# Shaping an antibody Fv against the phage protein GemA

The target was a GemA/Gp16 family phage protein from Pseudomonas aeruginosa.

Target sequence: MALARGLLSKIHIARQQLGLQDDVYRQKLQVMFGKGSARDLNLRQAEQLLTEFKRLGWQRQPRKGAAGKP

Starting Fv, numbered sequentially along each chain: VH: QVQLQQSRAELARPGASVKMSCKASGYTITSYDTQWVKQRPGQALEWIGYITASGSDTKNNQKFKDKATLTADKSSSTAYMQLSSLTSDDSAVYYCARGDDVFEYWGQGTTLTVSS VL: DIVLTQSPAILSVTPGDSVSLSCRASQSVDFFLHWYQQRSHESPRLLITYYSRLTSGIPSRFSGNGSGTDFTLNINSVETEDFGMYFCQQNHSEPDTFGGGTKLEIK

Modelled complex:
Amino acid sequence: MALARGLLSKIHIARQQLGLQDDVYRQKLQVMFGKGSARDLNLRQAEQLLTEFKRLGWQRQPRKGAAGKP
Amino acid sequence: QVQLQQSRAELARPGASVKMSCKASGYTITSYDTQWVKQRPGQALEWIGYITASGSDTKNNQKFKDKATLTADKSSSTAYMQLSSLTSDDSAVYYCARGDDVFEYWGQGTTLTVSS
Amino acid sequence: DIVLTQSPAILSVTPGDSVSLSCRASQSVDFFLHWYQQRSHESPRLLITYYSRLTSGIPSRFSGNGSGTDFTLNINSVETEDFGMYFCQQNHSEPDTFGGGTKLEIK
């Protein structure tokens, strides 16, 4: 079952804000979940990935709204 | 080098089916989703759908639900799109692209001409 | 489906001019708006992601701005290799959709 679009978008925003190189990001998916793509993650795995991003130092930009830039 | 090599141009009659290919090199299709896009001259690009990196999930734009079937062969690192019940409206250039987010790398396109 | 309306449809300029291309969405796409270039007889090429992030290898004369429903691609001092089609694309809501394009042509 494919991951909901909103959560998929959050993952991609977070990895870009964290500055992960693509090969590092893909390696994380493989090591943590045995998956090649975030679309193959279930909800629990997606939440685990976001938690890992926070552990790696992800500092969220302000939540989406009228004025935020990435 | 990341490259997506698409199959050669197709000429088909109305009512037929065609299956086009998209061979990935410089990466494996098990690491990225493969997207498909239609381009008719003078018209906007249209998103057809994707097949996920695992190859187990597909999603089609509703417009293409009964038109396009997306598959992949992991051993050859090749994605496929089959178009069925062809009409002249299916005459277009079809692109595959790598991306589960933005369409980062594109194949060179496969031209399909459907004529009686 | 989210409709992306690009204007103008055709933009005729002389090399060295600076131009702005508009993309308007029928409803908010937040910042999930991307820009592609397509030269004659070529595949699309990714220019800008998330309305303003320049893709690696794209000249700095390209820039983007906007928010929500109203987005702009800017080209400072157009060069001869810049002529072609420009498309915006949203991936905020499925189905992903593209604008109808702006043709940038030599005057």
């Amino acid at each position: 079952m494919a991951l909901a679009r909103g959560l998929l978008s959050k993952i991609h925003i977070a990895r870009q804000q964290l500055g992960l190189q693509d090969d590092v990001y893909r390696q994380k998916l493989q090591v943590m979940f045995g998956k090649g793509s975030a679309r193959d993650l279930n909800l629990r795995q997606a939440e685990q990935l976001l938690t890992e991003f926070k552990r790696l130092g992800w500092q969220r930009q302000p939540r989406k709204g009228a004025a935020g830039k990435p | 080098q990341v490259q997506l090599q698409q199959s050669r141009a197709e000429l088909a009659r109305p009512g037929a089916s065609v299956k086009m290919s998209c061979k990935a090199s410089g990466y494996t299709i098990t690491s990225y989703d493969t997207q498909w896009v239609k381009q008719r001259p003078g018209q906007a690009l249209e998103w057809i759908g994707y097949i996920t990196a695992s190859g187990s999930d597909t999603k089609n734009n509703q417009k293409f639900k009964d038109k396009a079937t997306l598959t992949a062969d992991k051993s050859s690192s090749t994605a496929y799109m089959q178009l069925s019940s062809l009409t002249s409206d299916d005459s277009a250039v079809y692109y595959c692209a790598r991306g589960d987010d933005v369409f980062e790398y594109w194949g060179q396109g496969t031209t399909l001409t459907v004529s009686s | 489906d989210i409709v992306l309306t690009q204007s103008p449809a055709i933009l005729s300029v002389t090399p060295g001019d600076s131009v702005s291309l508009s993309c308007r969405a029928s409803q908010s796409v937040d910042f999930f708006l991307h820009w592609y270039q397509q030269r004659s007889h070529e595949s699309p090429r990714l220019l800008i992601t998330y309305y303003s992030r320049l893709t690696s290898g794209i000249p700095s004369r390209f820039s983007g701005n906007g928010s929500g429903t109203d987005f702009t691609l800017n080209i400072n001092s157009v060069e001869t290799e810049d002529f072609g089609m420009y498309f915006c694309q949203q991936n905020h809501s499925e189905p992903d959709t593209f604008g109808g394009g702006t043709k940038l042509e030599i005057k």

All structures and binding effects described here were predicted, and none was measured.

## Heavy CDR-H1 and CDR-H2 and the light-chain loops

Round 1 combined heavy A53→Y with light R53→H, and the predicted effect was negative. The alanine, in CDR-H2, had rested against target G36 and S37, where a ring may not fit, while the CDR-L2 arginine had only grazed target Q16. The variant could not be placed reliably, so its contacts were unknown.

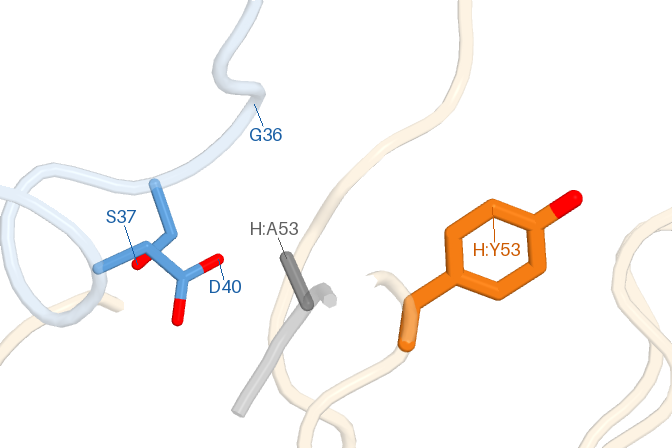
Heavy A53→Y beside target G36, S37 and D40, with the old side chain gray, the new one orange and target residues blue. In every panel, a dashed line is a polar contact in that particular model; the text follows the consensus of the predictions, so the two can differ.

In round 2, light Y50→D and light D96→Y came out behind in the prediction. The original tyrosine had packed against target Q16, and the CDR-L3 aspartate had formed a salt bridge with target R5. No dependable pose emerged, but losing that charge pair was a plausible cost.

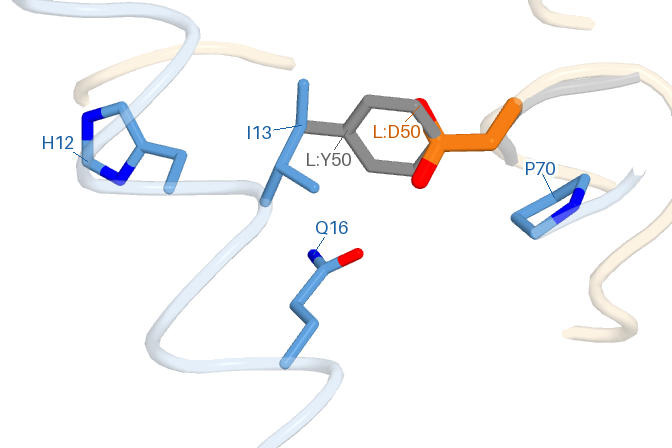
Light Y50→D, overlaid on the earlier pose, near target H12, I13 and Q16.

Round 3, heavy Y32→W with light Y50→M, was predicted to be deleterious. Heavy Y32 in CDR-H1 had hydrogen-bonded to target D22 and lain against it and R26. Tryptophan is larger and lacks the hydroxyl, though the uncertain model could not separate that from the change beside target Q16.

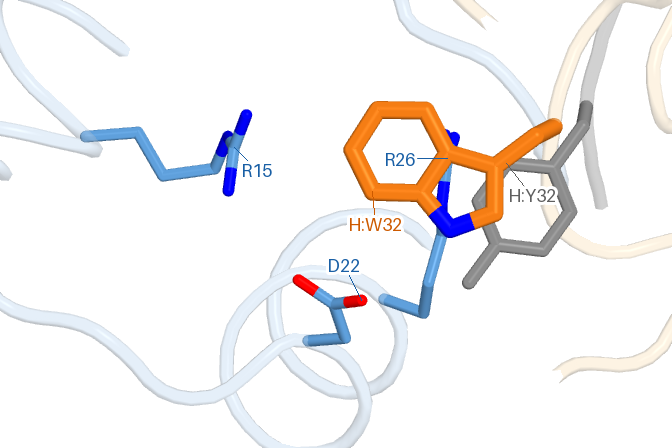
Heavy Y32→W with target R15, D22 and R26.

Light Y50→F and light D96→N, in round 4, were predicted to weaken binding. The new contacts were unresolved. Phenylalanine kept the ring that had met target Q16, and asparagine kept the aspartate's shape, so the missing charge opposite target R5 was a natural suspect.

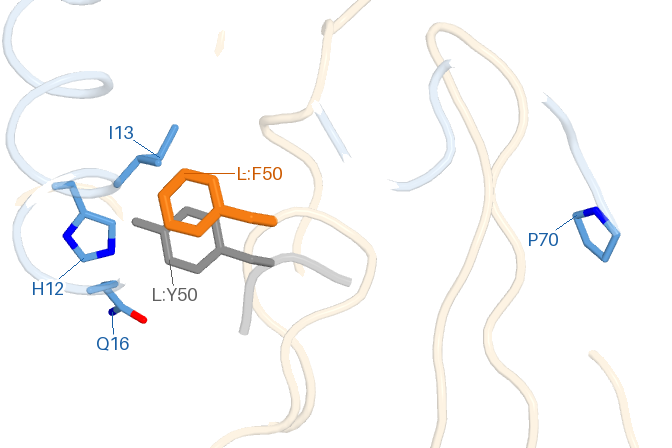
Light Y50→F near target H12, I13 and Q16.

Round 5 brought heavy T52→Y, light D30→S and light R53→T, with a negative predicted effect. The threonine had hydrogen-bonded to target D40, whereas the light residues had made little or no contact. That suggested crowding in CDR-H2, although there was no trustworthy pose to confirm it.

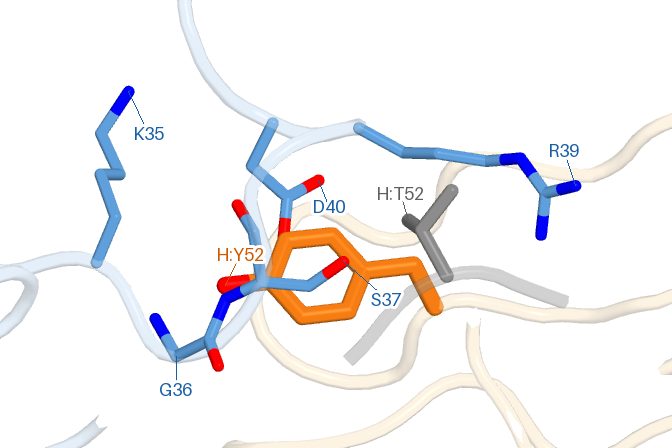
Heavy T52→Y, superposed on the earlier pose, beside target S37, R39 and D40.

The round 6 variant, with heavy T52→E, light F31→K and light H92→D, was predicted to bind more weakly. Its placement was uncertain. Glutamate could have been repelled by target D40, but the variant also gave up the CDR-L1 ring that had covered target I13. Light H92 had merely brushed target R5.

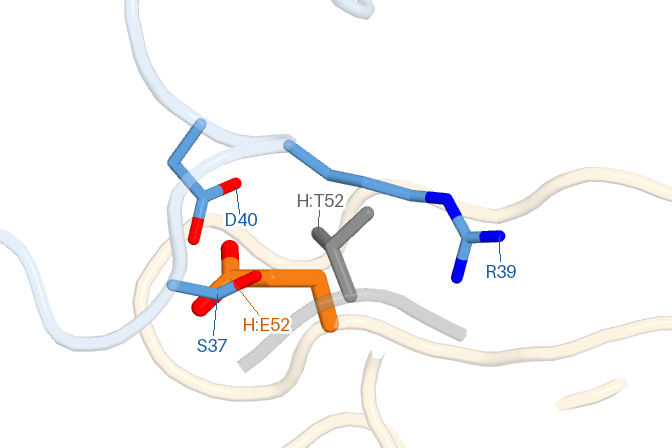
Heavy T52→E, laid onto the earlier pose, with target S37, R39 and D40.

Round 7 paired light Y50→G with light D96→R and fell behind in the prediction. Glycine left no side chain to meet target Q16, and arginine put a positive charge where an acid had paired with target R5. Either could explain why no clear binding mode appeared.

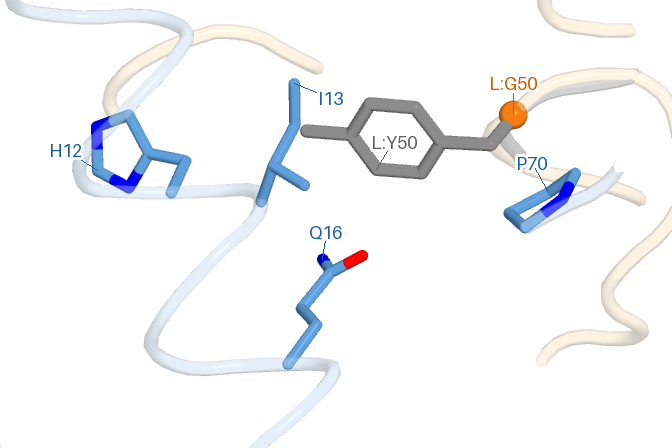
Light Y50→G, overlaid on the earlier pose, facing target H12, I13 and Q16.

For heavy Y32→W, Y50→D and A53→P in round 8, the predicted effect was negative. The original residues had lined target D22 and R26, R39, and G36 and S37, respectively. Proline may also have distorted CDR-H2, but the complex was too poorly defined to tell.

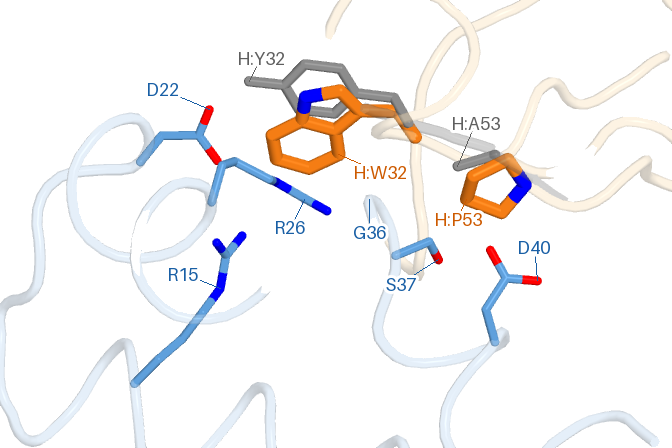
Heavy Y32→W and A53→P, superposed on the earlier pose, with target D22, R26, G36 and S37.

## CDR-H3 and the surrounding loops

Round 9 introduced heavy R98→H, heavy D101→L and light D96→W, a combination predicted to be deleterious. In CDR-H3, R98 had scarcely reached target D22, and D101 had leaned on target H12. As with every earlier replacement of light D96, the acid facing target R5 was gone and the pose was unreliable.

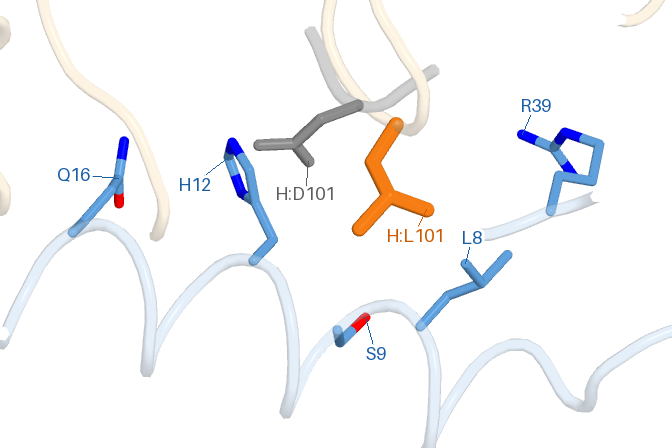
Heavy D101→L among target L8, S9 and H12.

In round 10, heavy D101→L with light F32→K was predicted to be neutral, and the starting Fv remained the best design so far. Leucine kept the contact with target H12 and reached L8 and S9 as well. Lysine only skimmed target S9, where phenylalanine had packed against S9 and I13. Heavy Y50 and the heavy D100 backbone gained hydrogen bonds to target R39, while heavy A53 left target S37. Gains and losses may have cancelled.

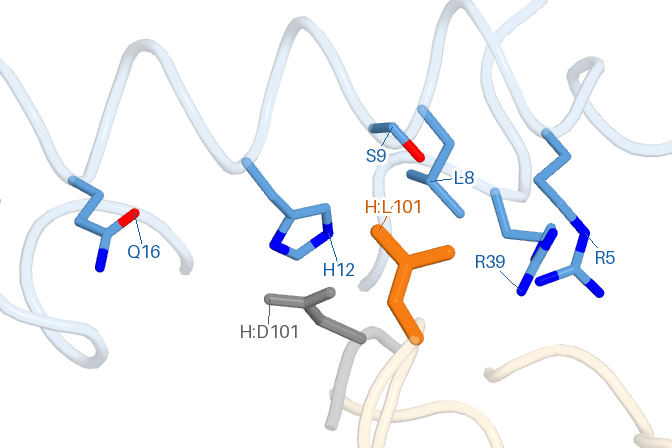
Heavy D101→L with target R5, L8, S9, H12 and R39.

Heavy Y32→I, S54→R and D101→G came out behind in the round 11 prediction. They removed the hydroxyls that had bonded to target D22 and D40, along with the side chain against target H12. Without a credible pose, those losses could not be weighed separately.

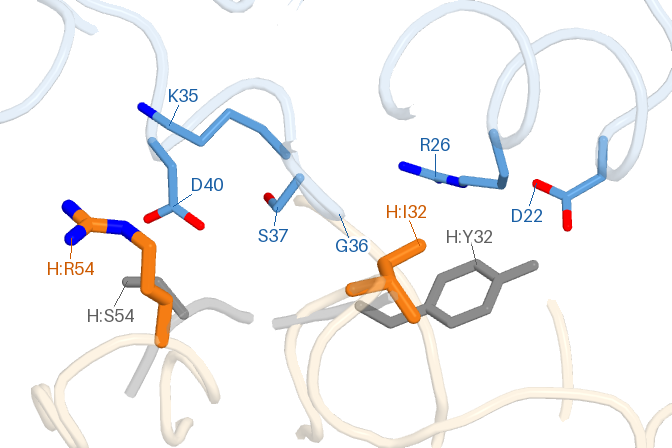
Heavy Y32→I and S54→R near target D22, R26 and D40.

Round 12, light Y51→A with light N91→H, left predicted binding about level and was not kept. Alanine lost the tyrosine's faint touch on target G68. Histidine preserved the backbone hydrogen bond to target R5, though not the packing, perhaps because a main-chain bond depends little on the side chain. The heavy chain gained hydrogen bonds to target R39 but lost some packing there and a backbone bond to target R26.

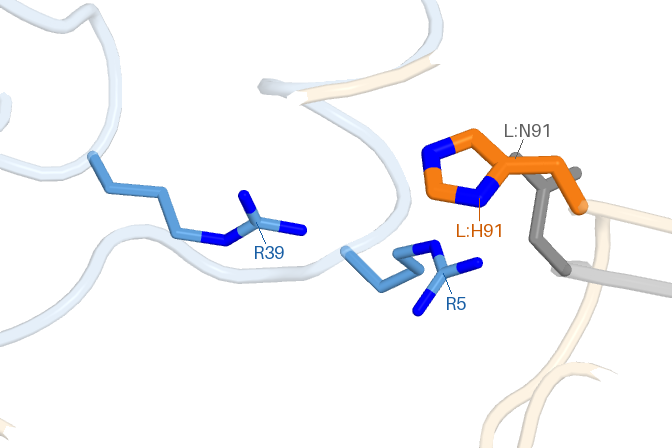
Light N91→H beside target R5 and R39.

## CDR-L1 and the target's first helix

With light F31→V and F32→K, the round 13 variant was predicted to bind more tightly and became the best design so far. Valine still packed against target I13. Lysine gave up the ring's contact with I13 but stayed against target S9 and hydrogen-bonded to it, suggesting that a polar partner suited this serine. Heavy D100 also gained a bond to the target A38 backbone, while heavy A53 slipped off target S37. The same lysine had appeared in the neutral round 10 pair, so neither substitution could be credited alone.

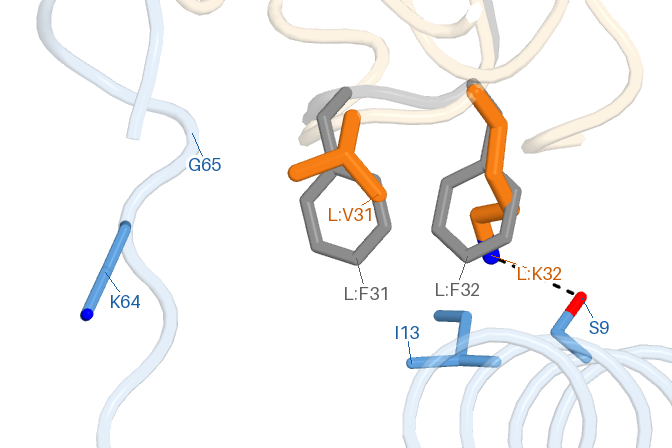
Light F31→V and F32→K with target S9 and I13.

## CDR-H2, CDR-L3 and their neighbours

Round 14 added heavy T52→Y and light N91→H to that design, and the predicted effect was strongly negative. The threonine had nestled against target R39 and D40, bonding to the latter, and the light N91 backbone had bonded to target R5. No convincing pose was found. Since the histidine had been tolerated in round 12, the bulky tyrosine seemed the likelier cause.

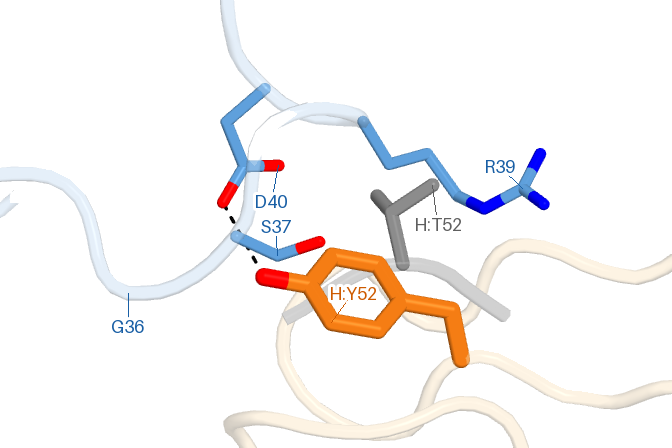
Heavy T52→Y beside target G36, S37, R39 and D40.

In round 15, heavy V102→F, light D30→S and light N91→H came out far behind in the prediction. Light D30 had by now acquired a salt bridge to target R63, which serine could not keep. Heavy V102 had made no consistent target contact, but a ring there might have disturbed CDR-H3. The geometry was unresolved, and the histidine, shared with round 14, might also have fitted this background poorly.

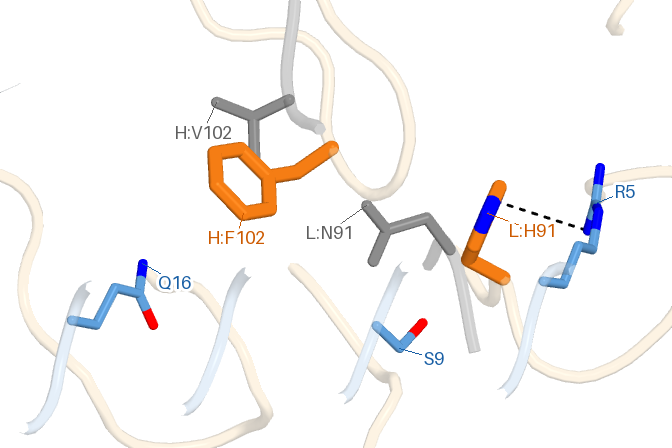
Light N91→H and heavy V102→F with target R5, S9 and Q16.

Round 16 combined heavy S31→N, heavy D57→R and light Y50→M; predicted to bind far more tightly, it became the best design so far. Heavy D57 had touched target M1 and sat close to the like charge of target D40. Arginine instead packed against D40 and hydrogen-bonded to the backbone of target R39 and L41, plausibly turning repulsion into attraction.

Heavy N31 made a backbone hydrogen bond to target R26, which serine had only grazed in the preceding design. The flexible light M50 spanned target I13 and Q16, where tyrosine had met Q16 alone. Hydrogen bonds from heavy D100 to target A38 and from light K32 to target S9 were lost. No substitution was isolated, but the methionine's presence here hinted that heavy Y32→W had been the trouble in round 3.

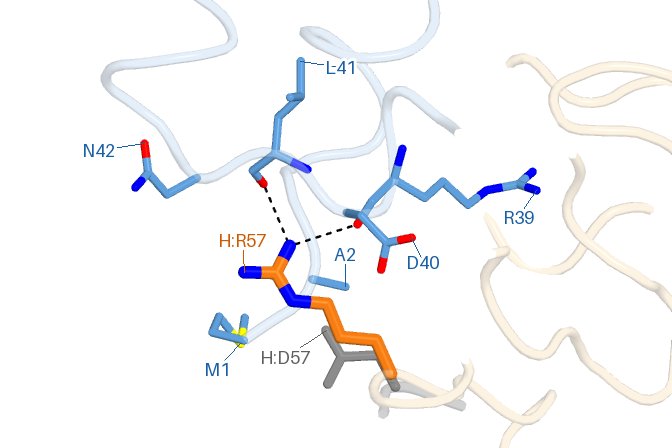
Heavy D57→R with target M1, R39, D40 and L41.

Heavy D101→L and light E94→L, in round 17, were predicted to be deleterious. Heavy L101 extended its packing from target H12 to R5 and S9, and heavy D100 gained a salt bridge to target R15. Light L94 still touched target R5 but lost the glutamate's salt bridge, and light-chain packing on target I13 and Q16 loosened. As the heavy leucine had been tolerated in round 10, the lost charge at light 94 was the more probable cost.

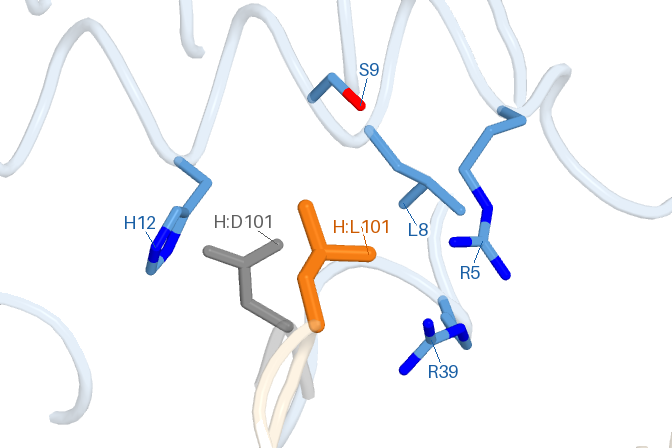
Heavy D101→L near target R5, S9 and H12.

## The whole interface

The best design overall came from round 16 and carried heavy S31→N and D57→R with light F31→V, F32→K and Y50→M. It came out far ahead of the start in the prediction, with moderate confidence in the modelled interface.

Final sequence: VH: QVQLQQSRAELARPGASVKMSCKASGYTITNYDTQWVKQRPGQALEWIGYITASGSRTKNNQKFKDKATLTADKSSSTAYMQLSSLTSDDSAVYYCARGDDVFEYWGQGTTLTVSS VL: DIVLTQSPAILSVTPGDSVSLSCRASQSVDVKLHWYQQRSHESPRLLITMYSRLTSGIPSRFSGNGSGTDFTLNINSVETEDFGMYFCQQNHSEPDTFGGGTKLEIK

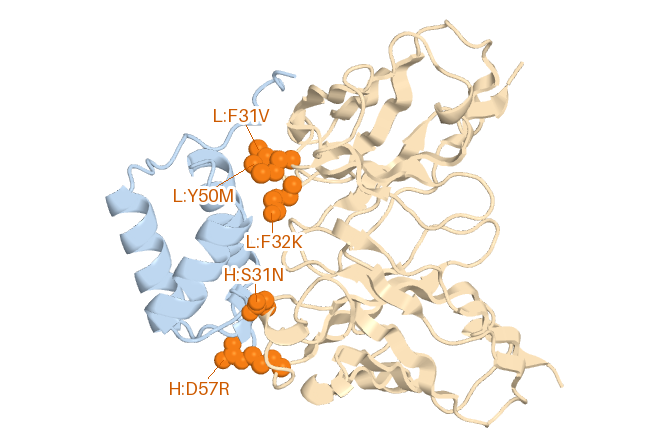
The final complex, with the target pale blue, the binder pale orange and side chains that differ from the start as orange spheres.

Along the target's first helix, the predictions favored acids at light 94 and 96 to hold target R5, and nonpolar side chains at light 31 and 50 against target I13 and Q16. Rings were not required there: valine and methionine served, with light K32 lying across target S9.

Around target G36 to L41, they favored small residues at heavy 52 to 54, with hydroxyls for target D40, and arginine over aspartate at heavy 57. Heavy D33 and Y50 held target R39, while heavy N31, Y32 and D100 engaged the target's D22 and R26 patch, although heavy D33 and D100 were never varied.

The predictions disfavored variants that removed the acids facing target R5, replaced heavy Y32, put bulk at heavy 52 to 54, or added an acid beside target D40. Because substitutions always came in groups, each of these preferences remained an inference.